# Side-chain replacements in a nanobody against an acyltransferase domain protein

The target is a phospholipid/glycerol acyltransferase domain-containing protein from Pseudomonadota.

Target sequence: MFRYLVNKFIKLDYVKDLYKEKYDELKQTHNFWAKVLEYLKITYSVNSLENIPDKGPVIIVSNHPFGLLDGLIISSIVSNIRNDYRILINQEITQIDLIKKYLLPIKFSEITEDIKNNIKSKKNAIKFVNDGGLLILFPSGEVATSKFIFDEPKERNWKPLVGSIIKKTDCKIIPVYFKGKNSFLFQAIGFLSDPLRRVLFIRELLNKSKNNFSLKIGKSINSKKFIDWNNSRVADYLKKQVLELN

Starting nanobody, numbered sequentially along the chain: EVQLVESGGGLVQPGGSLRLSCAASGFRFKIIFLSWVRQAPGKGLEWIGRIFGPENILYNPSLKSLVTISRDNSKNTLYLQMNSLRAEDTATYYCAREKELTMRYDGNIDELAYWGQGTTVTVSS

Here is the predicted structure of the unmutated complex.
């Protein structure tokens, strides 16, 4: 009963069924992400698209207010510009075969094999960027939430991982800011439970299908700026740069 | 700075074909969302279609069998191919874009802010 109601409200089965139904069409399309956004009727406005280079080493760093939607939108934009990109993202999504080539999986657990795979993914990300690729990062690792039921949702502290990657690269860093907030109900539940928070992120995504989402793309920052910074300082600085695009 | 210049209009006989061009400048053409819109004499604006990204084209369902939208990134040019033209296709044809780059999946034209001067197509015997 509860799982059925949660699935119905969040439309998780709808997204899975849409993928299966549209597989052949998605396989033939150049921009998988744009096609998914079209099927979900998600619209967005973006300014300063020219700030994303069409070649050369790039790291995009973004806040994470809407979960899956944030990845869909940035990946759709980048896929229209270039095909040499990777997304550092939750391993659960890597099971979608049509986008697997764009994913660098990361898994939030304490199992020794997952820790090894995360180290490997970090090394692969650094090499990919230094070879001239574009890497997309959500350095918080989680969707923005609030600590208390009545507080506005806030971008979580950014993990030092972003600093450890950037300091080993020679690239342009492009800050991206998504405007907006999770639903109030999600904020309340997010205080209480991680698995339920995940399910509600998908529901919130589908509830936004008729809204125009808005994002801003900032000017590039040279990664060499951070050569002598500690990793947490890099993360804090970049978080500030992203949030100040508001 | 944003400029859109349509060309290729003229007189054509019923059943004929015509290709319109829209030359674009002042923005990165490769990543742009662009629309074709027409206005028949004495009538309102009618959305024809929108191209977004390299391969995603949305058409007005009533015109889908008549038109094909394409683009050439090397020339910064958007095209509208029209076939089997009828007298009711007589109109001024415009290319247009929003002020903000917006991805839309409907025929809404209310946010179109940059317009070309238009090119006139007359379908007549």
């Amino acid at each position: 009963m509860f799982r059925y109601l949660v699935n119905k409200f969040i439309k998780l089965d709808y997204v899975k069924d849409l993928y299966k139904e549209k597989y052949d069409e998605l396989k033939q399309t150049h921009n998988f992400w744009a096609k998914v956004l079209e099927y979900l009727k998600i619209t967005y406005s973006v300014n300063s698209l020219e700030n994303i280079p069409d070649k050369g080493p790039v790291i995009i760093v973004s806040n994470h207010p809407f979960g899956l939607l944030d990845g869909l939108i940035i990946s759709s934009i980048v896929s229209n510009i270039r095909n040499d990109y990777r997304i550092l993202i939750n391993q659960e999504i890597t099971q979608i075969d049509l986008i697997k080539k764009y994913l660098l999986p990361i898994k939030f657990s304490e199992i020794t094999e997952d820790i090894k795979n995360n180290i490997k993914s970090k090394k692969n990300a650094i090499k990919f960027v230094n070879d001239g690729g574009l890497l997309i990062l959500f350095p918080s690792g989680e969707v923005a939430t609030s600590k208390f039921i009545f507080d506005e949702p806030k971008e979580r502290n950014w993990k030092p991982l972003v600093g450890s990657i950037i300091k080993k690269t020679d690239c342009k860093i492009i800050p991206v800011y998504f405007k907006g907030k999770n639903s109030f109900l999600f904020q309340a539940i997010g205080f209480l439970s991680d698995p339920l928070r995940r399910v509600l992120f998908i529901r919130e995504l589908l509830n936004k299908s008729k809204n125009n989402f808005s994002l801003k793309i900032g000017k590039s920052i040279n990664s060499k700026k951070f050569i002598d910074w500690n990793n947490s300082r890099v993360a804090d600085y970049l978080k500030k740069q992203v949030l100040e695009l508001n | 700075e944003v400029q859109l210049v349509e060309s290729g209009g003229g007189l054509v006989q019923p059943g004929g074909s015509l290709r319109l061009s829209c030359a674009a400048s002042g923005f990165r053409f490769k990543i742009i969302f662009l629309s074709w819109v027409r206005q028949a004499p004495g009538k309102g604006l009618e959305w024809i279609g929108r191209i977004f990204g390299p391969e995603n084209i949305l058409y007005n369902p009533s015109l889908k069998s008549l038109v094909t939208i394409s683009r050439d990134n090397s020339k910064n040019t958007l095209y509208l191919q029209m076939n089997s033209l009828r007298a009711e296709d007589t109109a001024t044809y415009y290319c247009a874009r929003e002020k903000e780059l917006t991805m839309r999946y409907d025929g809404n034209i209310d946010e179109l802010a940059y317009w070309g001067q238009g090119t006139t197509v007359t379908v007549s015997s």

Nothing here is measured: all structures and effects on binding are computed predictions.

## 1. G53N and L101F

Together, the binder replacements G53N and L101F give a much better predicted binder. In CDR3, F101 keeps leucine's backbone hydrogen bond to target V46 and extends its packing from target L49 to Y44 and V46. Position 53, in CDR2, only grazes target N80 either way. Broader hydrophobic contact probably helps, although neither replacement is tested alone. Both enter the parent sequence, the best design so far.

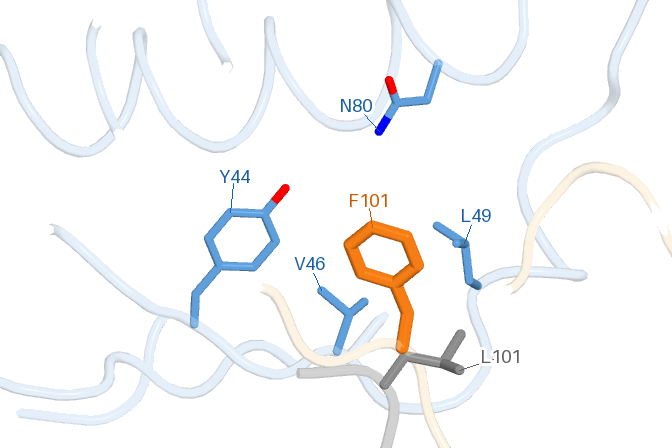
L101F beside target Y44, V46, L49 and N80, with the old side chain gray, the new one orange and the target blue. Each close-up shows one of several predicted models, with close polar atoms joined by dashes; only those that persist from model to model count as bonds in the text.

## 2. F52R and E55S

With F52R and E55S in CDR2, the nanobody is a much poorer predicted binder. In the parent sequence, which stands, F52 rests against target N80, while E55 packs against and hydrogen-bonds to target loop residues T29 and H30. Losing these interactions may be responsible, but the variant cannot be placed reliably, so its contacts are unknown.

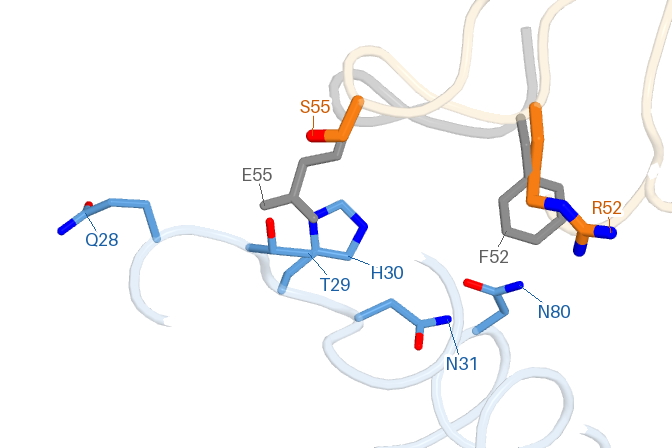
E55S and F52R with target Q28 to N31 and N80.

## 3. I32F

The CDR1 replacement I32F yields a better predicted binder and is carried forward. Isoleucine has no consistent target contact, whereas phenylalanine just reaches target E50. Binder E100 also gains a hydrogen bond to the backbone of target S48. The ring's marginal contact explains little, so the benefit may be indirect.

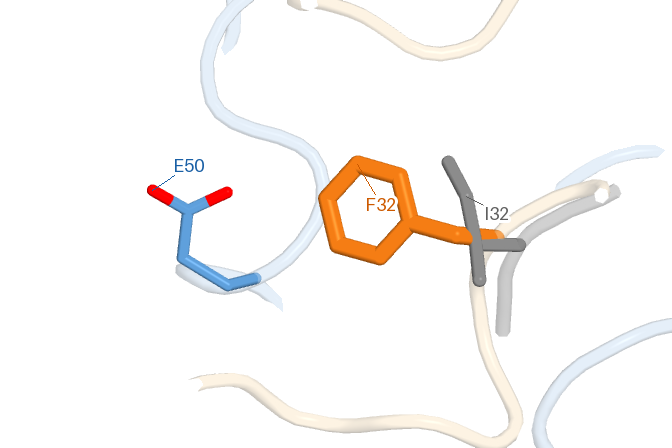
I32F with target E50.

## 4. I31M and Y105M

Combining I31M with Y105M makes a poorer predicted binder, and neither is kept. Y105, in CDR3, lies against target E38, K41, I42 and T43 and hydrogen-bonds to the I42 backbone; methionine retains only E38. M31 trades target L49 for I81. A flexible chain plausibly covers less surface than the tyrosine ring, though position 31 may also contribute.

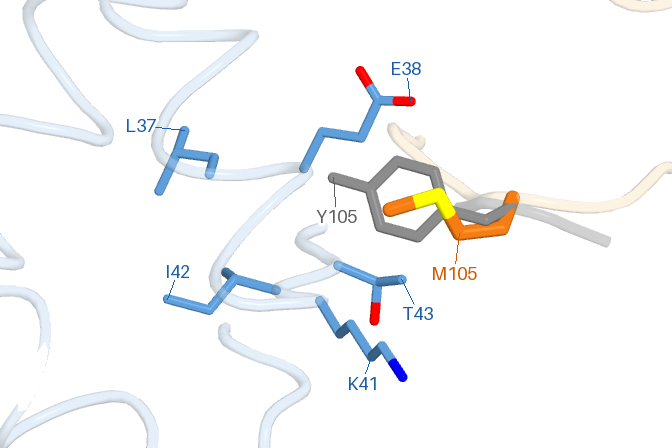
Y105M with target L37, E38 and K41 to T43.

## 5. R104Y

On its own, R104Y in CDR3 produces a much poorer predicted binder, so arginine stays. Tyrosine settles against target T43, which arginine only brushes, while binder Y105 loses its contact there. The adjacent rings may compete, or the positive charge may matter; the contacts do not explain so large a drop.

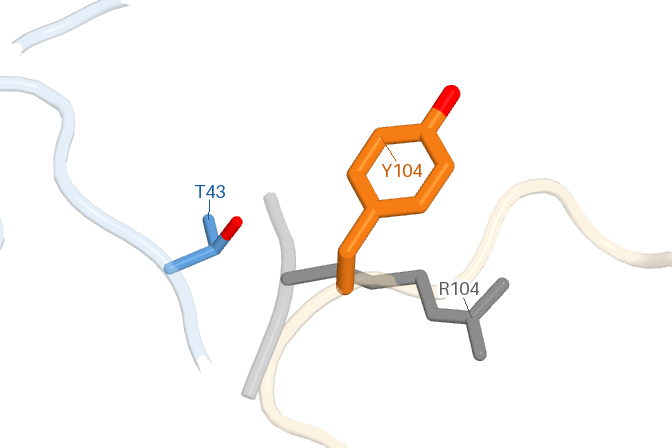
R104Y with target T43.

## 6. I31L and Y105L

The variant carrying I31L and Y105L is a poorer predicted binder and is set aside. L105 touches target K41 and T43 but loses E38, I42 and the hydrogen bond. L31 keeps target L49 and exchanges E50 for I81. As in step 4, hydrophobicity alone seems insufficient at 105, although position 31 again changes too.

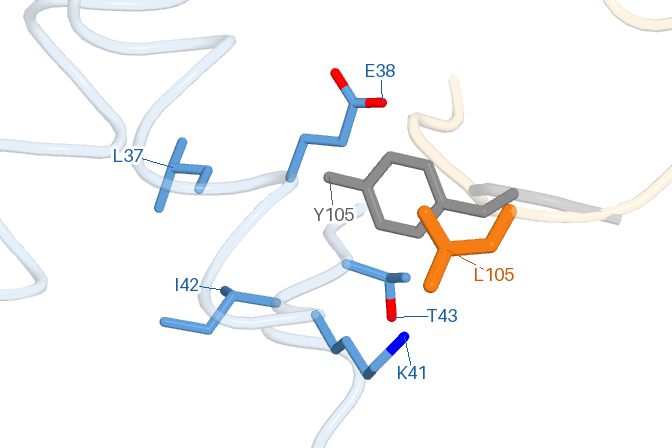
Y105L with target L37, E38 and K41 to T43.

## 7. R28S and E55R

Introducing R28S and E55R results in a much poorer predicted binder, leaving the parent sequence in place. R28, in CDR1, contacts target E50 and hydrogen-bonds to the backbone of target E50 and I52, while E55 holds the target's T29 and H30. The variant has no dependable modelled placement, perhaps because two polar anchors are disturbed at once.

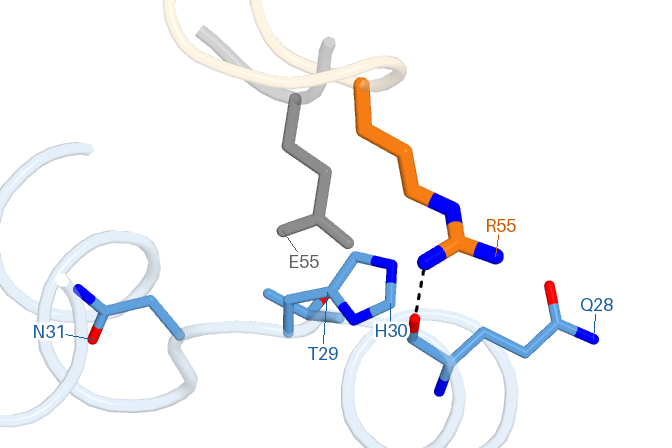
E55R with target Q28 to N31.

## 8. R28H and F101V

R28H paired with F101V gives a much poorer predicted binder, and both are dropped. The shorter histidine loses arginine's hydrogen bonds and scarcely reaches target E50. Valine preserves the backbone bond and the contacts with target V46 and L49, but not Y44. Reduced reach at either position could account for the result.

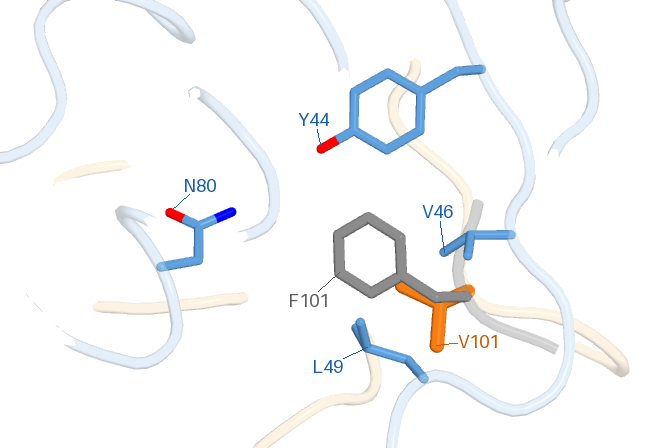
F101V with target Y44, V46, L49 and N80.

## 9. E55I and E100R

After E55I and E100R, the design is a much poorer predicted binder and is not retained. The nonpolar I55 lets go of the target's T29 and H30. In CDR3, R100 keeps target N47 and adds S45, but loses the bond to S48. Binder Y105 also sheds much of its contact, suggesting that the disturbance spreads.

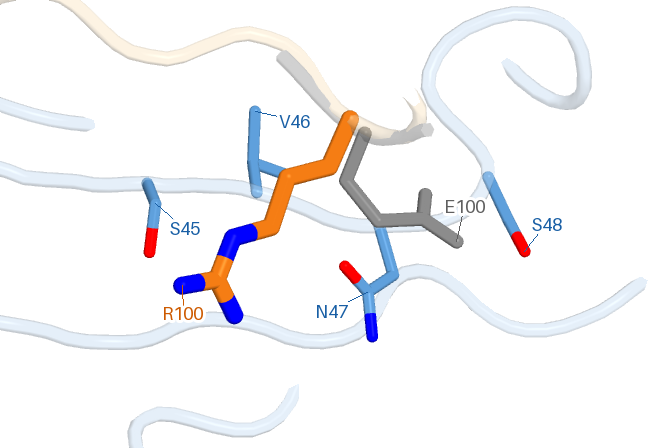
E100R with target S45 to S48.

## 10. F52E and F101Y

F52E and F101Y turn the parent sequence into a much poorer predicted binder, so both phenylalanines remain. These contact target N80 and the target's Y44, V46 and L49 patch, respectively; no trustworthy arrangement emerges for their replacements. Burying a charge at 52 or a hydroxyl at 101 could be costly.

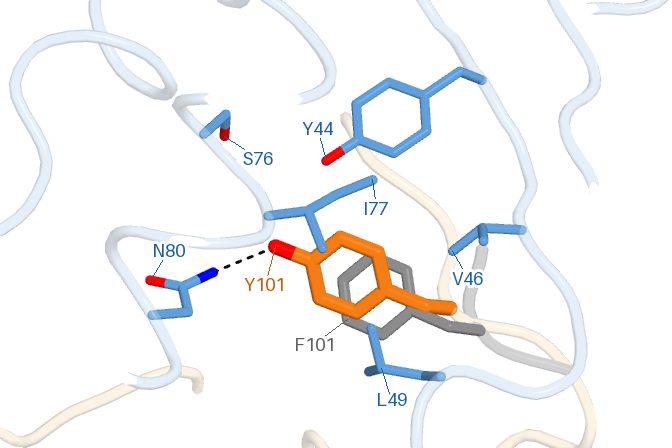
F101Y with target Y44, V46, L49, S76, I77 and N80.

## 11. F32H and Y105W

With F32H and Y105W, the result is a poorer predicted binder, which is discarded. H32 turns a glancing contact with target E50 into a hydrogen bond, but W105 holds none of tyrosine's contacts steadily. The larger indole may not fit there, and the new bond apparently does not compensate.

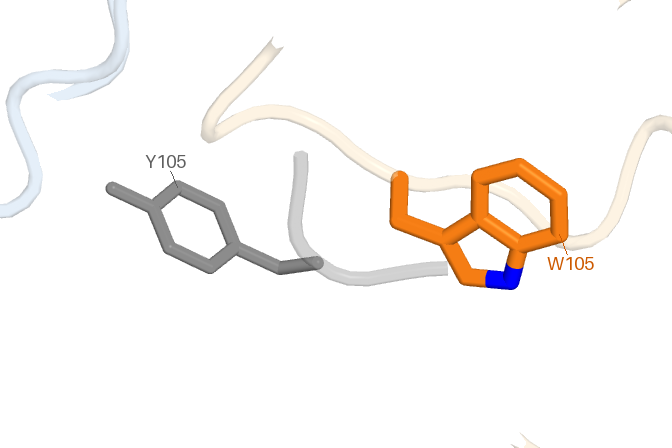
Y105W with the old binder laid onto the new pose and no target residue near enough to draw.

## 12. F52I and F101L

The pair F52I and F101L makes a poorer predicted binder, and the parent sequence is unchanged. I52 largely withdraws from target N80. L101 keeps the same partners as phenylalanine, including the backbone bond to target V46. Looser packing at either position is possible, but the contacts do not settle the cause.

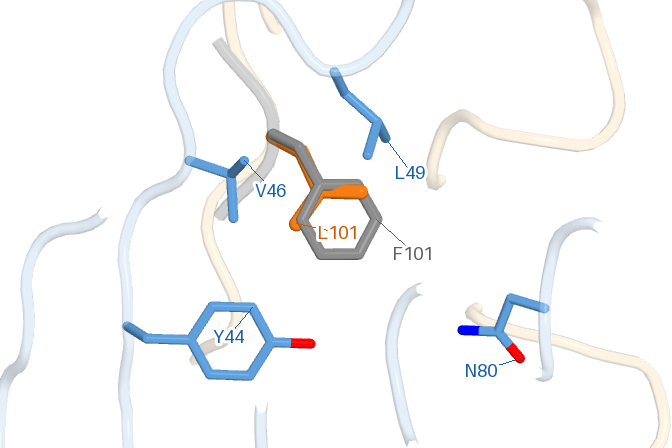
F101L with target Y44, V46, L49 and N80.

## 13. E100Q and F101G

E100Q with F101G yields a much poorer predicted binder, and neither goes forward. Glycine retains the backbone bond to target V46 but has no side chain to cover Y44, V46 and L49. Q100 stays against target N47 and loses the bond to S48. Lost hydrophobic packing, perhaps with a more flexible CDR3, is the likelier cause.

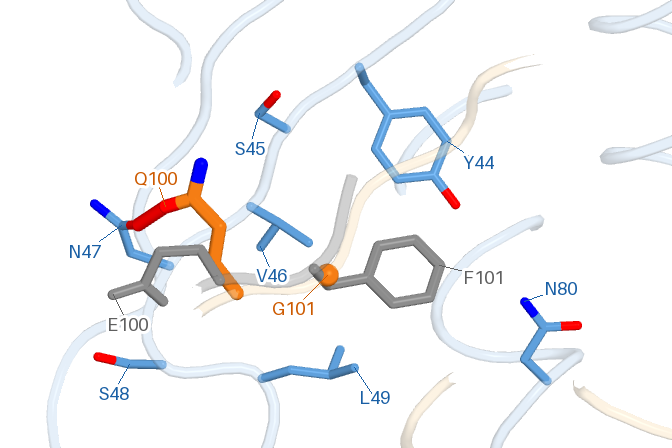
F101G and E100Q with target Y44 to L49 and N80.

## 14. F52L and E100I

F52L and E100I together give a better predicted binder, and both are kept. L52 still rests on target N80, and I100 on target N47, without the S48 bond. Binder N53 gains a hydrogen bond to N80, while binder E55 exchanges its bond to target T29 for one to the N31 backbone. Neither a ring at 52 nor a charge at 100 appears necessary, though the gain cannot be assigned to either replacement.

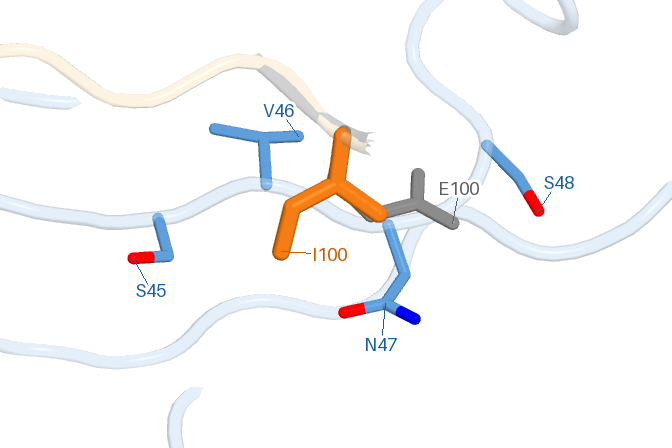
E100I with target S45 to S48.

## What the predictions favor

The best design overall carries I32F, F52L, G53N, E100I and L101F. It is a much better predicted binder than the start, with a confidently modelled interface.

Final sequence: EVQLVESGGGLVQPGGSLRLSCAASGFRFKIFFLSWVRQAPGKGLEWIGRILNPENILYNPSLKSLVTISRDNSKNTLYLQMNSLRAEDTATYYCAREKIFTMRYDGNIDELAYWGQGTTVTVSS

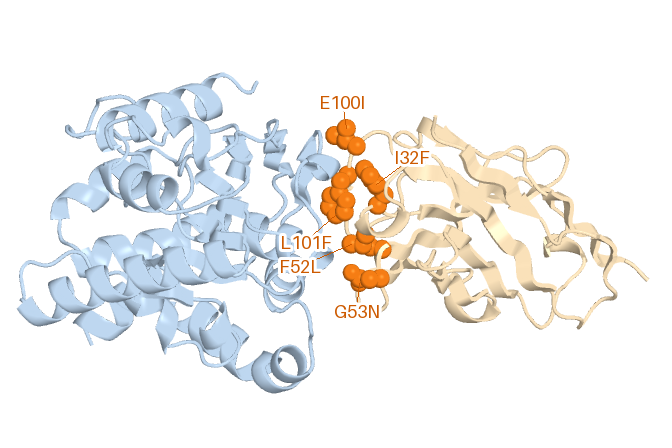
The final complex, with the target pale blue, the binder pale orange and side chains that differ from the start as orange spheres.

The predictions favor a CDR3 that pairs with the target's strand, joining the backbones of binder F101 and M103 to target V46 and Y44. Phenylalanine suits the hydrophobic patch under position 101, while tyrosine at 105 combines broad packing with hydrogen bonds to the backbone of target L37, E38 and I42. Binder R28 and E55 provide polar anchors on the target's loops, with R28 also forming a salt bridge to target D54. On the binder, I31, L52 and I100 add nonpolar packing, and N53 a hydrogen bond.

Only the preferences for phenylalanine over isoleucine at 32 and arginine over tyrosine at 104 rest on single replacements. The paired steps argue against shrinking 101 or adding a hydroxyl to it, exchanging Y105 for an aliphatic chain or tryptophan, placing a charge at 52, and giving up R28 or E55.